# Refining an Antibody Fv Against a Cupin Domain-Containing Protein

The target is a cupin domain-containing protein from the Patescibacteria group, and the sequence shown may be one domain of it. Cupins are small proteins built around a barrel of beta strands. The binder is an antibody Fv, a heavy chain (H:) paired with a light chain (L:), and residues are numbered sequentially along each chain as shown. All structures and binding outcomes described here were computed by a structure prediction model, not measured in a laboratory.

Target sequence: MDILNITKEKGEKFKILAGTDRSQIGVMTIGPGEDSGPKEVHDGDQVIYVIEGEADVEFEGEHAALHEGEALIIPAGADHSIKNNGIETLFFLTFYAPPAY

Starting design: VH: EVQLVESGGALVQPGRSLRLSCAASGFTISDHSMHWVRQAPGKGLEWVSGIYRITGNAGYADSVKGRFTISRDNAKNSLYLQVNSLRAEDTALYYCVKQELEKVKGNTRYRLFAYWGQGTLVTVSS VL: DIVMTQFPLSLPVTPGEPASISCRSSQSLFHFKTGNYLDWYLQKPGQSPQLLIYLASKRASGVPDRFSGSGSGTDFTLKISRVEAEDVGVYYCMQLYDGYTFGQGTRLEIK

In silico complex, binder last:
Amino acid sequence: MDILNITKEKGEKFKILAGTDRSQIGVMTIGPGEDSGPKEVHDGDQVIYVIEGEADVEFEGEHAALHEGEALIIPAGADHSIKNNGIETLFFLTFYAPPAY
Amino acid sequence: EVQLVESGGALVQPGRSLRLSCAASGFTISDHSMHWVRQAPGKGLEWVSGIYRITGNAGYADSVKGRFTISRDNAKNSLYLQVNSLRAEDTALYYCVKQELEKVKGNTRYRLFAYWGQGTLVTVSS
Amino acid sequence: DIVMTQFPLSLPVTPGEPASISCRSSQSLFHFKTGNYLDWYLQKPGQSPQLLIYLASKRASGVPDRFSGSGSGTDFTLKISRVEAEDVGVYYCMQLYDGYTFGQGTRLEIK
Repeated sequence: MDILNITKEKGEKFKILAGTDRSQIGVMTIGPGEDSGPKEVHDGDQVIYVIEGEADVEFEGEHAALHEGEALIIPAGADHSIKNNGIETLFFLTFYAPPAY
Repeated sequence: EVQLVESGGALVQPGRSLRLSCAASGFTISDHSMHWVRQAPGKGLEWVSGIYRITGNAGYADSVKGRFTISRDNAKNSLYLQVNSLRAEDTALYYCVKQELEKVKGNTRYRLFAYWGQGTLVTVSS
Repeated sequence: DIVMTQFPLSLPVTPGEPASISCRSSQSLFHFKTGNYLDWYLQKPGQSPQLLIYLASKRASGVPDRFSGSGSGTDFTLKISRVEAEDVGVYYCMQLYDGYTFGQGTRLEIK
């Protein structure tokens, strides 16, 4: 089995770290005032877990602020985006079931 | 065989209300985000409102916020736009639009305004 | 809010000749995972709009290959390699990066 060192992967805006046919793990690093891009839709669920900073997650017109150590499930088919409205770097783990990419 | 048939447009005086309807066939309306797009006579296209498929939450253009309400009736497979406090600038052909999700990469989808109805005309005149 | 600007607003074309329509956005429509969030529509006289191009360059189903889209970021172009009589109408670009905004339209006419 291969152990991932998630904290060493901070830096790139988006990086897929590992996956199987059923799940996929990646990370995002989003600078202050930046976002993950336009709203996206996936066929599967997406779990967001904030490692550093604060995420503003929008899901089909709802907003949630996620702080360090907090997680959120974005259900399959949901229009969503993630913004960094803070002054610090946002670094979060993302998990797709099934893989998105 | 996807069909969208709008109705309820009329000639009305300013300040009045109308309920626009869109009867959908060939698909289940609650499986898709749905939109209203309007076109004033001789003018371009303007997105008016949308309803999200999962939450049923609505979005509105600033020009209609507080006056228009989008809704759907899953039992009748229909989309509605309640248009209140109508103004002259609301005069337009109102299109019902079905959003499709197009496969782009793996299991990620791209939103398309793929199917449009024929429109229903609202004329607001003194 | 993202403003979409089309050029030209009116485009007379001789049949069989190429045509080119430009669309400019007030901010980048590019997303590194997906591409450019820009679509092109054609509204033929008396008809509803129909999708031609999505993601700036991908042809929708049933669209002839004489239509092509290109560009990235803020500047986009729709090209028709050989205009046919059935191509007359108004062409709209639309951004869907943040909300939905149409350009003002380009009227293509046979001269």

In its modelled pose, the starting design laid three loops across the target. CDR-H2 sat over target Glu60: H:Thr55 and H:Asn57 hydrogen-bonded there, while H:Tyr52 reached target Lys39. CDR-H3 ran along target Val41, His42 and Asp43 and met the loop at Pro99 and Ala100, with H:Arg111 in a salt bridge to target Asp79. On the light chain, CDR-L1 covered target Phe14 and Pro38, and L:Tyr97 of CDR-L3 rested on target Gly37 and Pro38. Each mutant below was compared with the working design, meaning the best found up to that point.

1. The first mutation was L:histidine 31 to phenylalanine, in CDR-L1. The histidine lay against target Pro38 and hydrogen-bonded to target Glu40. Upon this mutation, the complex with the target was predicted to form more readily, and the mutant became the working design. The phenylalanine touched target Gly37, Pro38, Glu40 and Tyr101. A likely reason is that a larger, nonpolar ring suits this partly greasy patch better, even at the cost of a hydrogen bond.

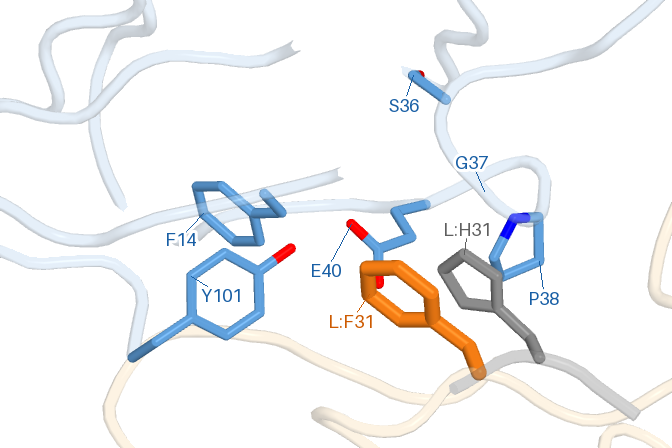
L:histidine 31 to phenylalanine, near target Pro38, Glu40 and Tyr101; the old side chain is gray, the new one orange and the target's residues blue. Throughout, dashed lines are the polar contacts of just the one model drawn; a bond that most other predictions lack is treated as absent in the text.

2. Three mutations came together: H:isoleucine 54 to leucine, H:asparagine 107 to histidine and L:aspartate 98 to tyrosine. H:Ile54 packed on target Glu60, Gly77 and Ala78; H:Asn107 bonded to target Asp43, Pro99 and Ala100; L:Asp98 formed a salt bridge with target Lys83. With all three in place, the binder was predicted to outperform the working design, and it replaced it. H:Leu54 kept its predecessor's contacts, H:His107 added a hydrogen bond to the side chain of target Asp43, and L:Tyr98 packed on target Lys39 and Glu58 while hydrogen-bonding to the latter. The new polar contacts may have helped, but the gain cannot be assigned to any one mutation.

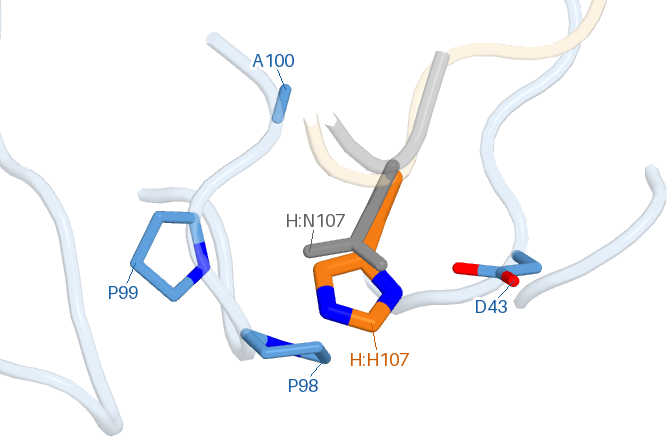
H:asparagine 107 to histidine, beside target Asp43, Pro98, Pro99 and Ala100.

3. The next mutation was L:phenylalanine 31 to isoleucine. The ring packed on target Phe14, Gly37, Pro38 and Tyr101. Judged against the working design, the mutation conferred greatly diminished predicted binding, and it was dropped. The model could not settle on a reliable placement for the isoleucine, so no new contacts can be described. Isoleucine is greasy but has no ring, which suggests that aromaticity matters here.

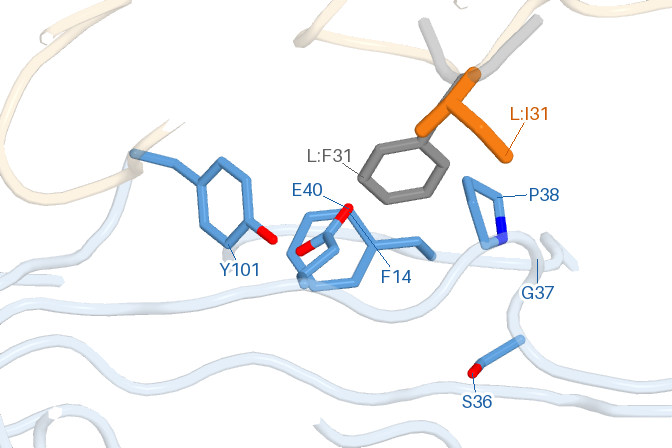
L:phenylalanine 31 to isoleucine, near target Phe14, Pro38 and Tyr101.

4. H:arginine 111 to lysine exchanged one positive side chain for another in CDR-H3. The arginine hydrogen-bonded to the backbone of target Lys39 and packed on target Lys39 and Val41, having lost its salt bridge to Asp79 in the first mutant. The mutation probably improves binding, according to the model, and it was kept. The lysine held the hydrogen bond to the backbone of Lys39 and formed a salt bridge with target Asp79. That regained pairing of opposite charges is the likely benefit.

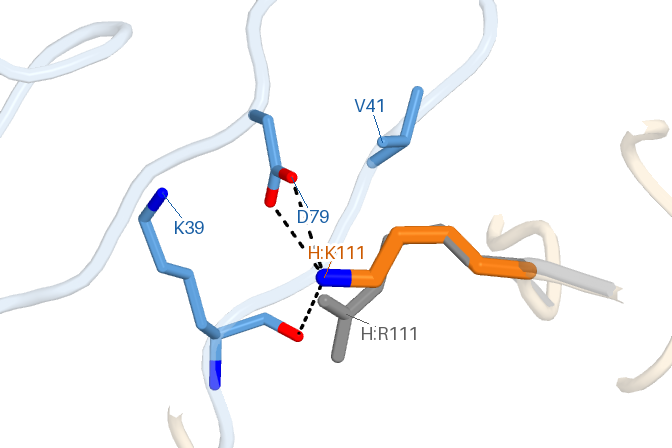
H:arginine 111 to lysine, near target Lys39, Val41 and Asp79.

5. Three CDR-H3 mutations were combined: H:lysine 105 to tyrosine, H:histidine 107 to tyrosine and H:threonine 108 to phenylalanine. H:Lys105 packed on target Tyr101, H:His107 bonded to the backbones of target Asp43, Pro99 and Ala100, and H:Thr108 hydrogen-bonded to target His42 and Ala100. After these mutations, the binder was predicted to hold on to the target more loosely than the working design, which stayed in place. H:Tyr105 made only marginal contact, H:Tyr107 kept its backbone bond to Asp43 alone, and H:Phe108 packed on target Glu40 and His42. Lost hydrogen bonding is a plausible cause, though the three effects cannot be separated.

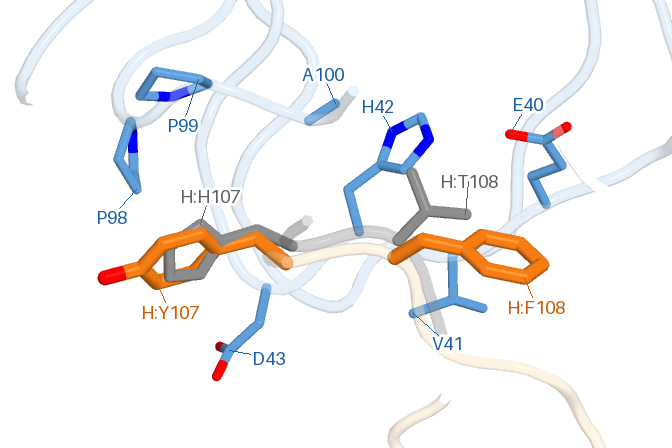
H:histidine 107 to tyrosine and H:threonine 108 to phenylalanine, near target His42, Asp43 and Ala100.

6. This mutant joined H:threonine 108 to aspartate, H:lysine 111 to methionine and L:phenylalanine 31 to leucine. The threonine bonded to target His42 and Ala100, the lysine paired with target Asp79, and the phenylalanine packed on target Pro38 and its neighbors. The variant's predicted affinity for the target decreased sharply, and the working design was unchanged. None of the new side chains could be placed dependably. Methionine carries no charge to pair with Asp79 and leucine has no ring, but the share of each mutation is unknown.

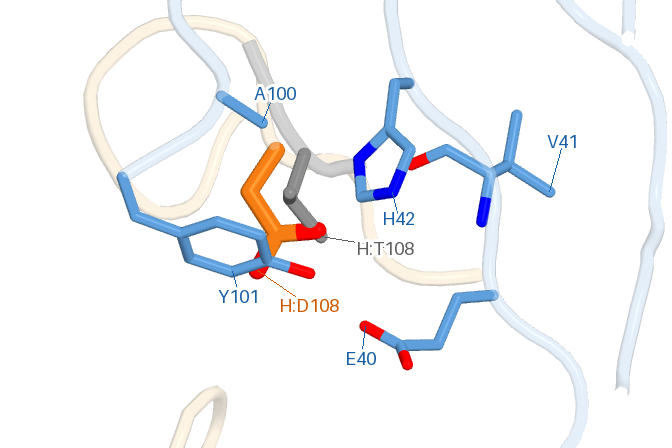
H:threonine 108 to aspartate, near target His42, Ala100 and Tyr101.

7. H:tyrosine 52 to arginine altered CDR-H2. The tyrosine hydrogen-bonded to target Lys39 and packed on target Glu60, Gly61 and Asp79. Upon this mutation, the complex was predicted to form far less readily, and the tyrosine was retained. The arginine still packed on Glu60 but brought its positive charge close to Lys39. Repulsion between like charges, together with the loss of the ring, probably explains the drop.

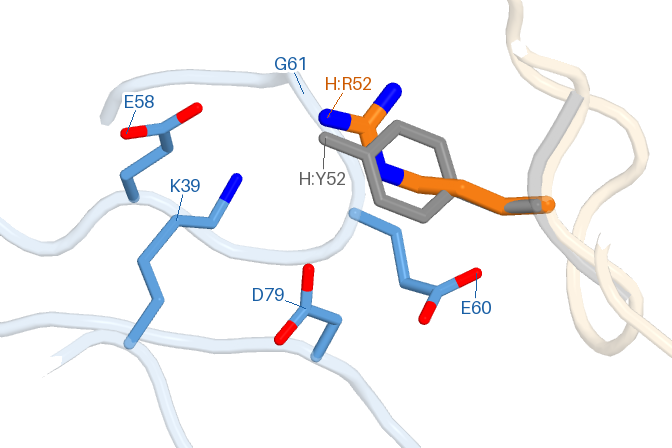
H:tyrosine 52 to arginine, near target Lys39, Glu60 and Asp79.

8. H:glycine 106 to arginine added a long side chain to CDR-H3, where the glycine had only glancing contact with target Pro99 and Ala100. With the arginine in place, the binder was predicted to match the working design, which was left as it was. The arginine packed on target Pro99 and Tyr101 and hydrogen-bonded to the backbone of Tyr101, while H:His107 lost a backbone hydrogen bond to Pro99. The gain and the loss may have offset each other.

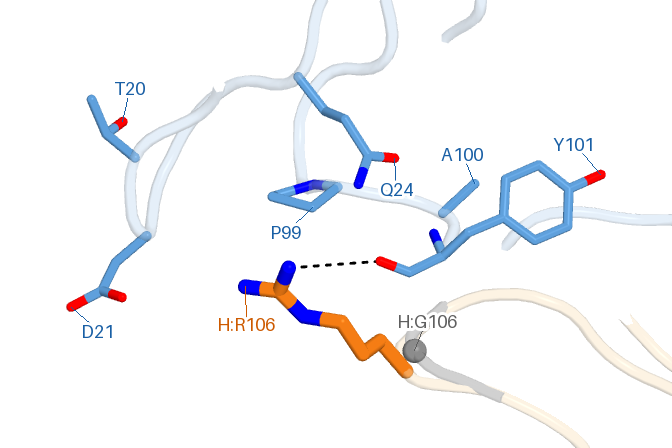
H:glycine 106 to arginine, near target Pro99, Ala100 and Tyr101.

9. H:leucine 101 to isoleucine was a subtle mutation, since the two side chains are isomers. The leucine packed on target Val41. Judged against the working design, the mutation conferred diminished predicted binding and was not kept. The isoleucine had no lasting contact with the target. As both residues are equally greasy, the difference in shape is the likelier cause.

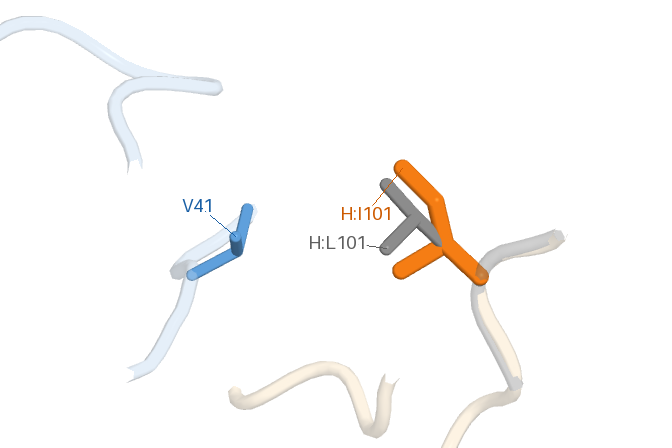
H:leucine 101 to isoleucine, near target Val41.

10. L:tyrosine 37 to leucine removed a ring and a hydroxyl from CDR-L1. The tyrosine packed on target Pro38 and hydrogen-bonded to target Glu40. The mutation probably impairs binding, by the model's estimate, and the tyrosine stayed. The leucine still packed on Pro38 but could not hydrogen-bond to Glu40, and nearby L:Tyr97 lost its contact with target Asp35. The missing polar contact is a reasonable explanation.

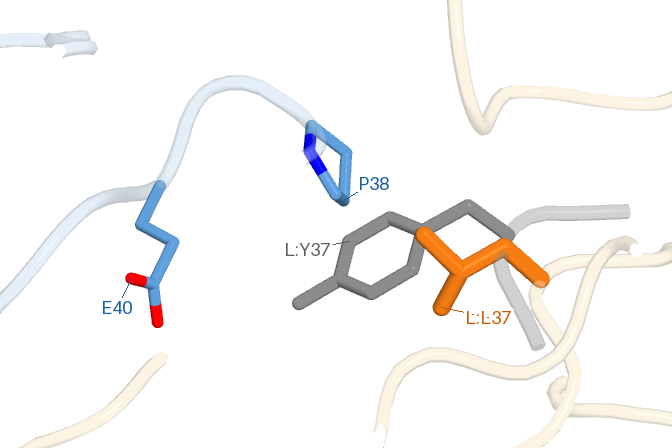
L:tyrosine 37 to leucine, near target Pro38 and Glu40.

11. Three mutations were made at once: H:threonine 55 to asparagine, L:phenylalanine 31 to threonine and L:tyrosine 97 to lysine. H:Thr55 packed on target Phe59 and bonded to Glu60, L:Phe31 packed around target Pro38, and L:Tyr97 bonded to target Asp35 and Lys39. After these mutations, the binder was predicted to hold on to the target much more loosely than the working design, which remained. H:Asn55 kept its bonds to Glu60 but left Phe59, while L:Thr31 and L:Lys97 each touched only Pro38. The loss of two aromatic rings fits the decline, though no single mutation can be blamed.

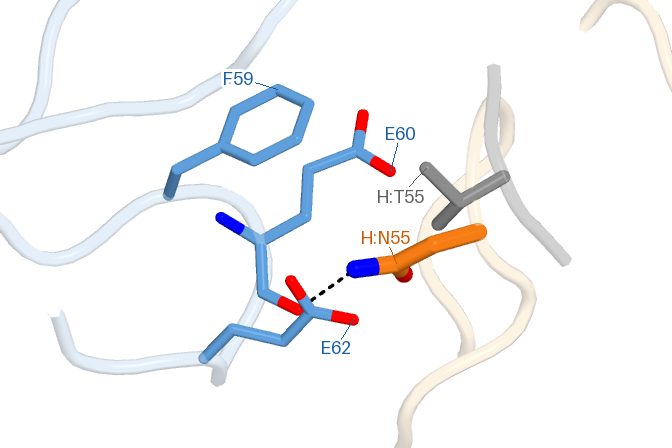
H:threonine 55 to asparagine, near target Phe59, Glu60 and Glu62.

12. L:glycine 99 to aspartate placed a negative charge in CDR-L3, where the glycine had no stable contact with the target. The variant's predicted affinity for the target increased, and it became the working design. The aspartate formed a salt bridge with target Lys39, and this attraction between opposite charges probably accounts for the gain.

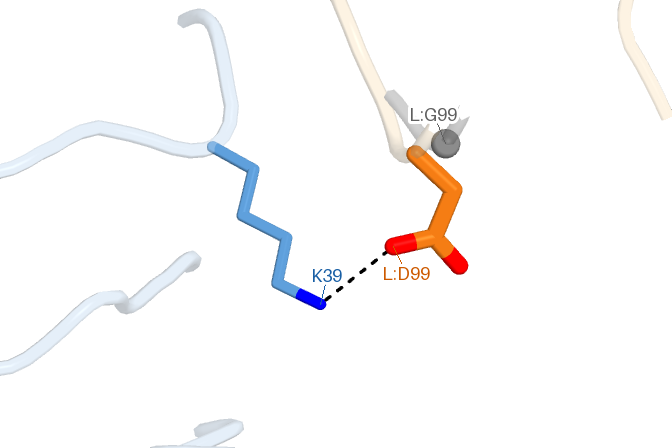
L:glycine 99 to aspartate, near target Lys39.

13. H:asparagine 57 to glutamine, L:tyrosine 37 to aspartate and L:tyrosine 98 to glutamine were combined. H:Asn57 hydrogen-bonded to target Glu60 and Glu62, L:Tyr37 packed on target Pro38, and L:Tyr98 packed on target Lys39 and Glu58. Upon these mutations, the complex was predicted to form far less readily, and all three were discarded. H:Gln57 packed on target Gly61 and Glu62 without its predecessor's hydrogen bonds, L:Asp37 scarcely met Pro38, and L:Gln98 found no stable contact. Two rings were lost along with those bonds, but their separate costs are unknown.

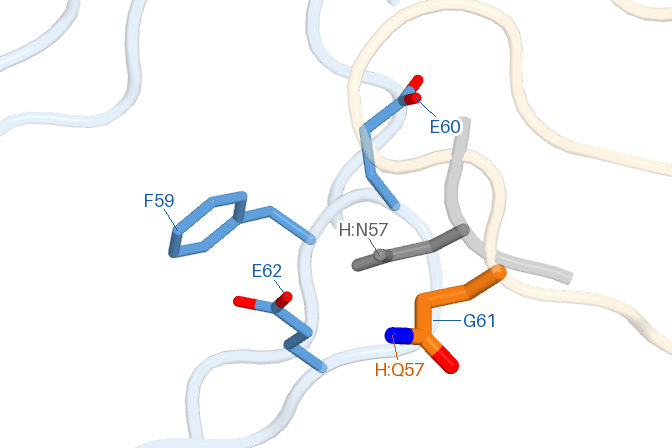
H:asparagine 57 to glutamine, near target Glu60, Gly61 and Glu62.

14. L:tyrosine 98 to tryptophan tested a larger ring in CDR-L3. The tyrosine packed on target Lys39 and Glu58 and hydrogen-bonded to Glu58. With the tryptophan in place, the binder was predicted to underperform the working design, which was unchanged. The new side chain packed on target Asp35, Ser81 and Lys83 instead. Its bulk may not fit the tyrosine's place.

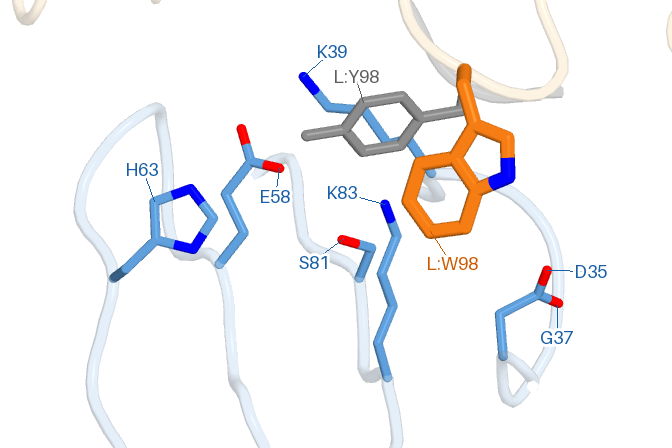
L:tyrosine 98 to tryptophan, near target Lys39, Glu58 and Lys83.

15. H:tyrosine 52 to glycine stripped away the side chain that hydrogen-bonded to target Lys39 and packed on target Lys39, Glu60, Gly61 and Asp79. Judged against the working design, the mutation conferred greatly diminished predicted binding and was rejected. The glycine only grazed Glu60. With no side chain, it could not replace the tyrosine's contacts.

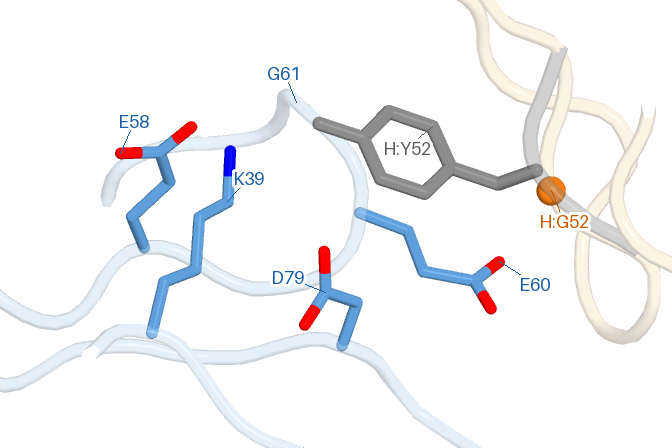
H:tyrosine 52 to glycine, near target Lys39, Glu60 and Asp79.

16. H:tyrosine 52 to lysine revisited the same position and the same contacts. The mutation probably impairs binding, the model indicated, and the tyrosine was kept. The lysine formed a salt bridge with target Asp79 and packed on Glu60, but it also sat near the like charge of Lys39. The new salt bridge apparently did not repay the loss of the ring and its hydrogen bond.

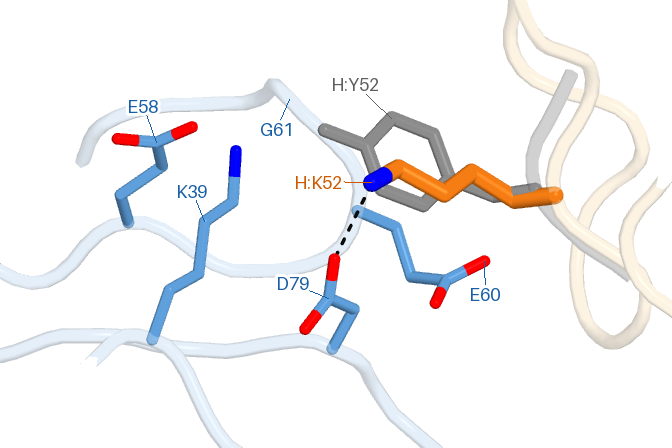
H:tyrosine 52 to lysine, near target Lys39, Glu60 and Asp79.

17. The last mutant combined L:lysine 33 to leucine, L:leucine 96 to histidine and L:tyrosine 98 to arginine. L:Lys33 packed on target Phe14, Ile16 and Tyr101, L:Leu96 lay at the edge of Lys39, and L:Tyr98 packed on Lys39 and bonded to Glu58. After these mutations, the binder was predicted to hold on to the target more loosely than the working design, which stood. L:Leu33 lost Ile16, L:His96 made no stable contact, and L:Arg98 sat near the like charge of target Lys83. The salt bridge from L:Asp99 to Lys39 also disappeared. Charge repulsion may have contributed, but the mutations were not separated.

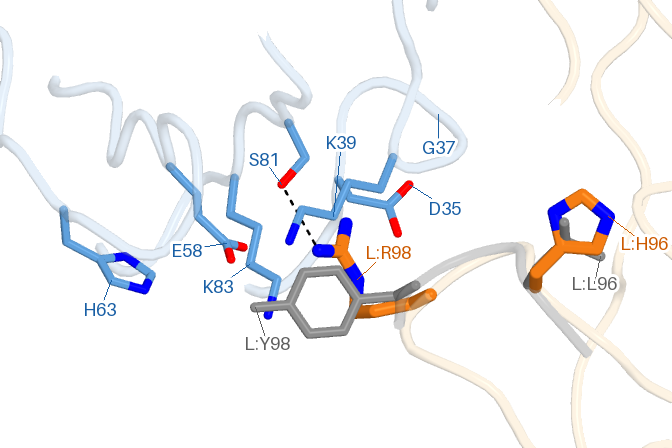
L:tyrosine 98 to arginine and L:leucine 96 to histidine, near target Lys39, Glu58 and Lys83.

The best design overall was therefore the mutant from paragraph 12. It carries H:Leu54, H:His107, H:Lys111, L:Phe31, L:Tyr98 and L:Asp99, and its predicted binding is far better than that of the starting design.

Final design: VH: EVQLVESGGALVQPGRSLRLSCAASGFTISDHSMHWVRQAPGKGLEWVSGIYRLTGNAGYADSVKGRFTISRDNAKNSLYLQVNSLRAEDTALYYCVKQELEKVKGHTRYKLFAYWGQGTLVTVSS VL: DIVMTQFPLSLPVTPGEPASISCRSSQSLFFFKTGNYLDWYLQKPGQSPQLLIYLASKRASGVPDRFSGSGSGTDFTLKISRVEAEDVGVYYCMQLYYDYTFGQGTRLEIK

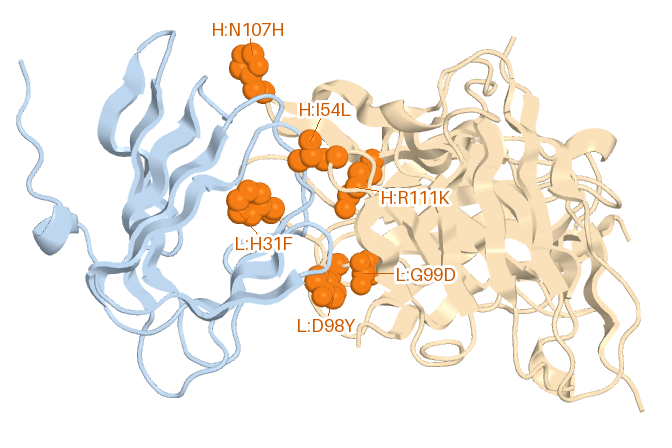
The whole final complex, with the target in pale blue, the binder in pale orange and the side chains that differ from the start as orange spheres.

What does this target want from a binder? The predictions favor aromatic rings at two positions above all. H:52 should be tyrosine, which meets target Lys39, Glu60 and Asp79; arginine, lysine and glycine all fared worse. L:31 should be phenylalanine, set against target Phe14, Pro38 and Tyr101; isoleucine alone was very costly, and leucine and threonine appeared only in poor combinations. Tyrosine is also favored at L:37 over leucine, and at L:98 over tryptophan.

Charge should answer charge. An acid at L:99 suits target Lys39, and a lysine at H:111 suits target Asp79, whereas a positive side chain at H:52 comes too close to Lys39. At H:101, leucine is preferred to isoleucine against target Val41. H:106 appears tolerant, since arginine there changed little.

Other lessons are less certain. The hydrogen-bonding residues H:Thr55, H:Asn57, H:His107 and H:Thr108 seem worth keeping, but their replacements were tried only in combination, as was the introduction of H:Leu54. What the predictions advise against is clearer: giving up the rings at H:52 and L:31, or placing positive charge beside Lys39.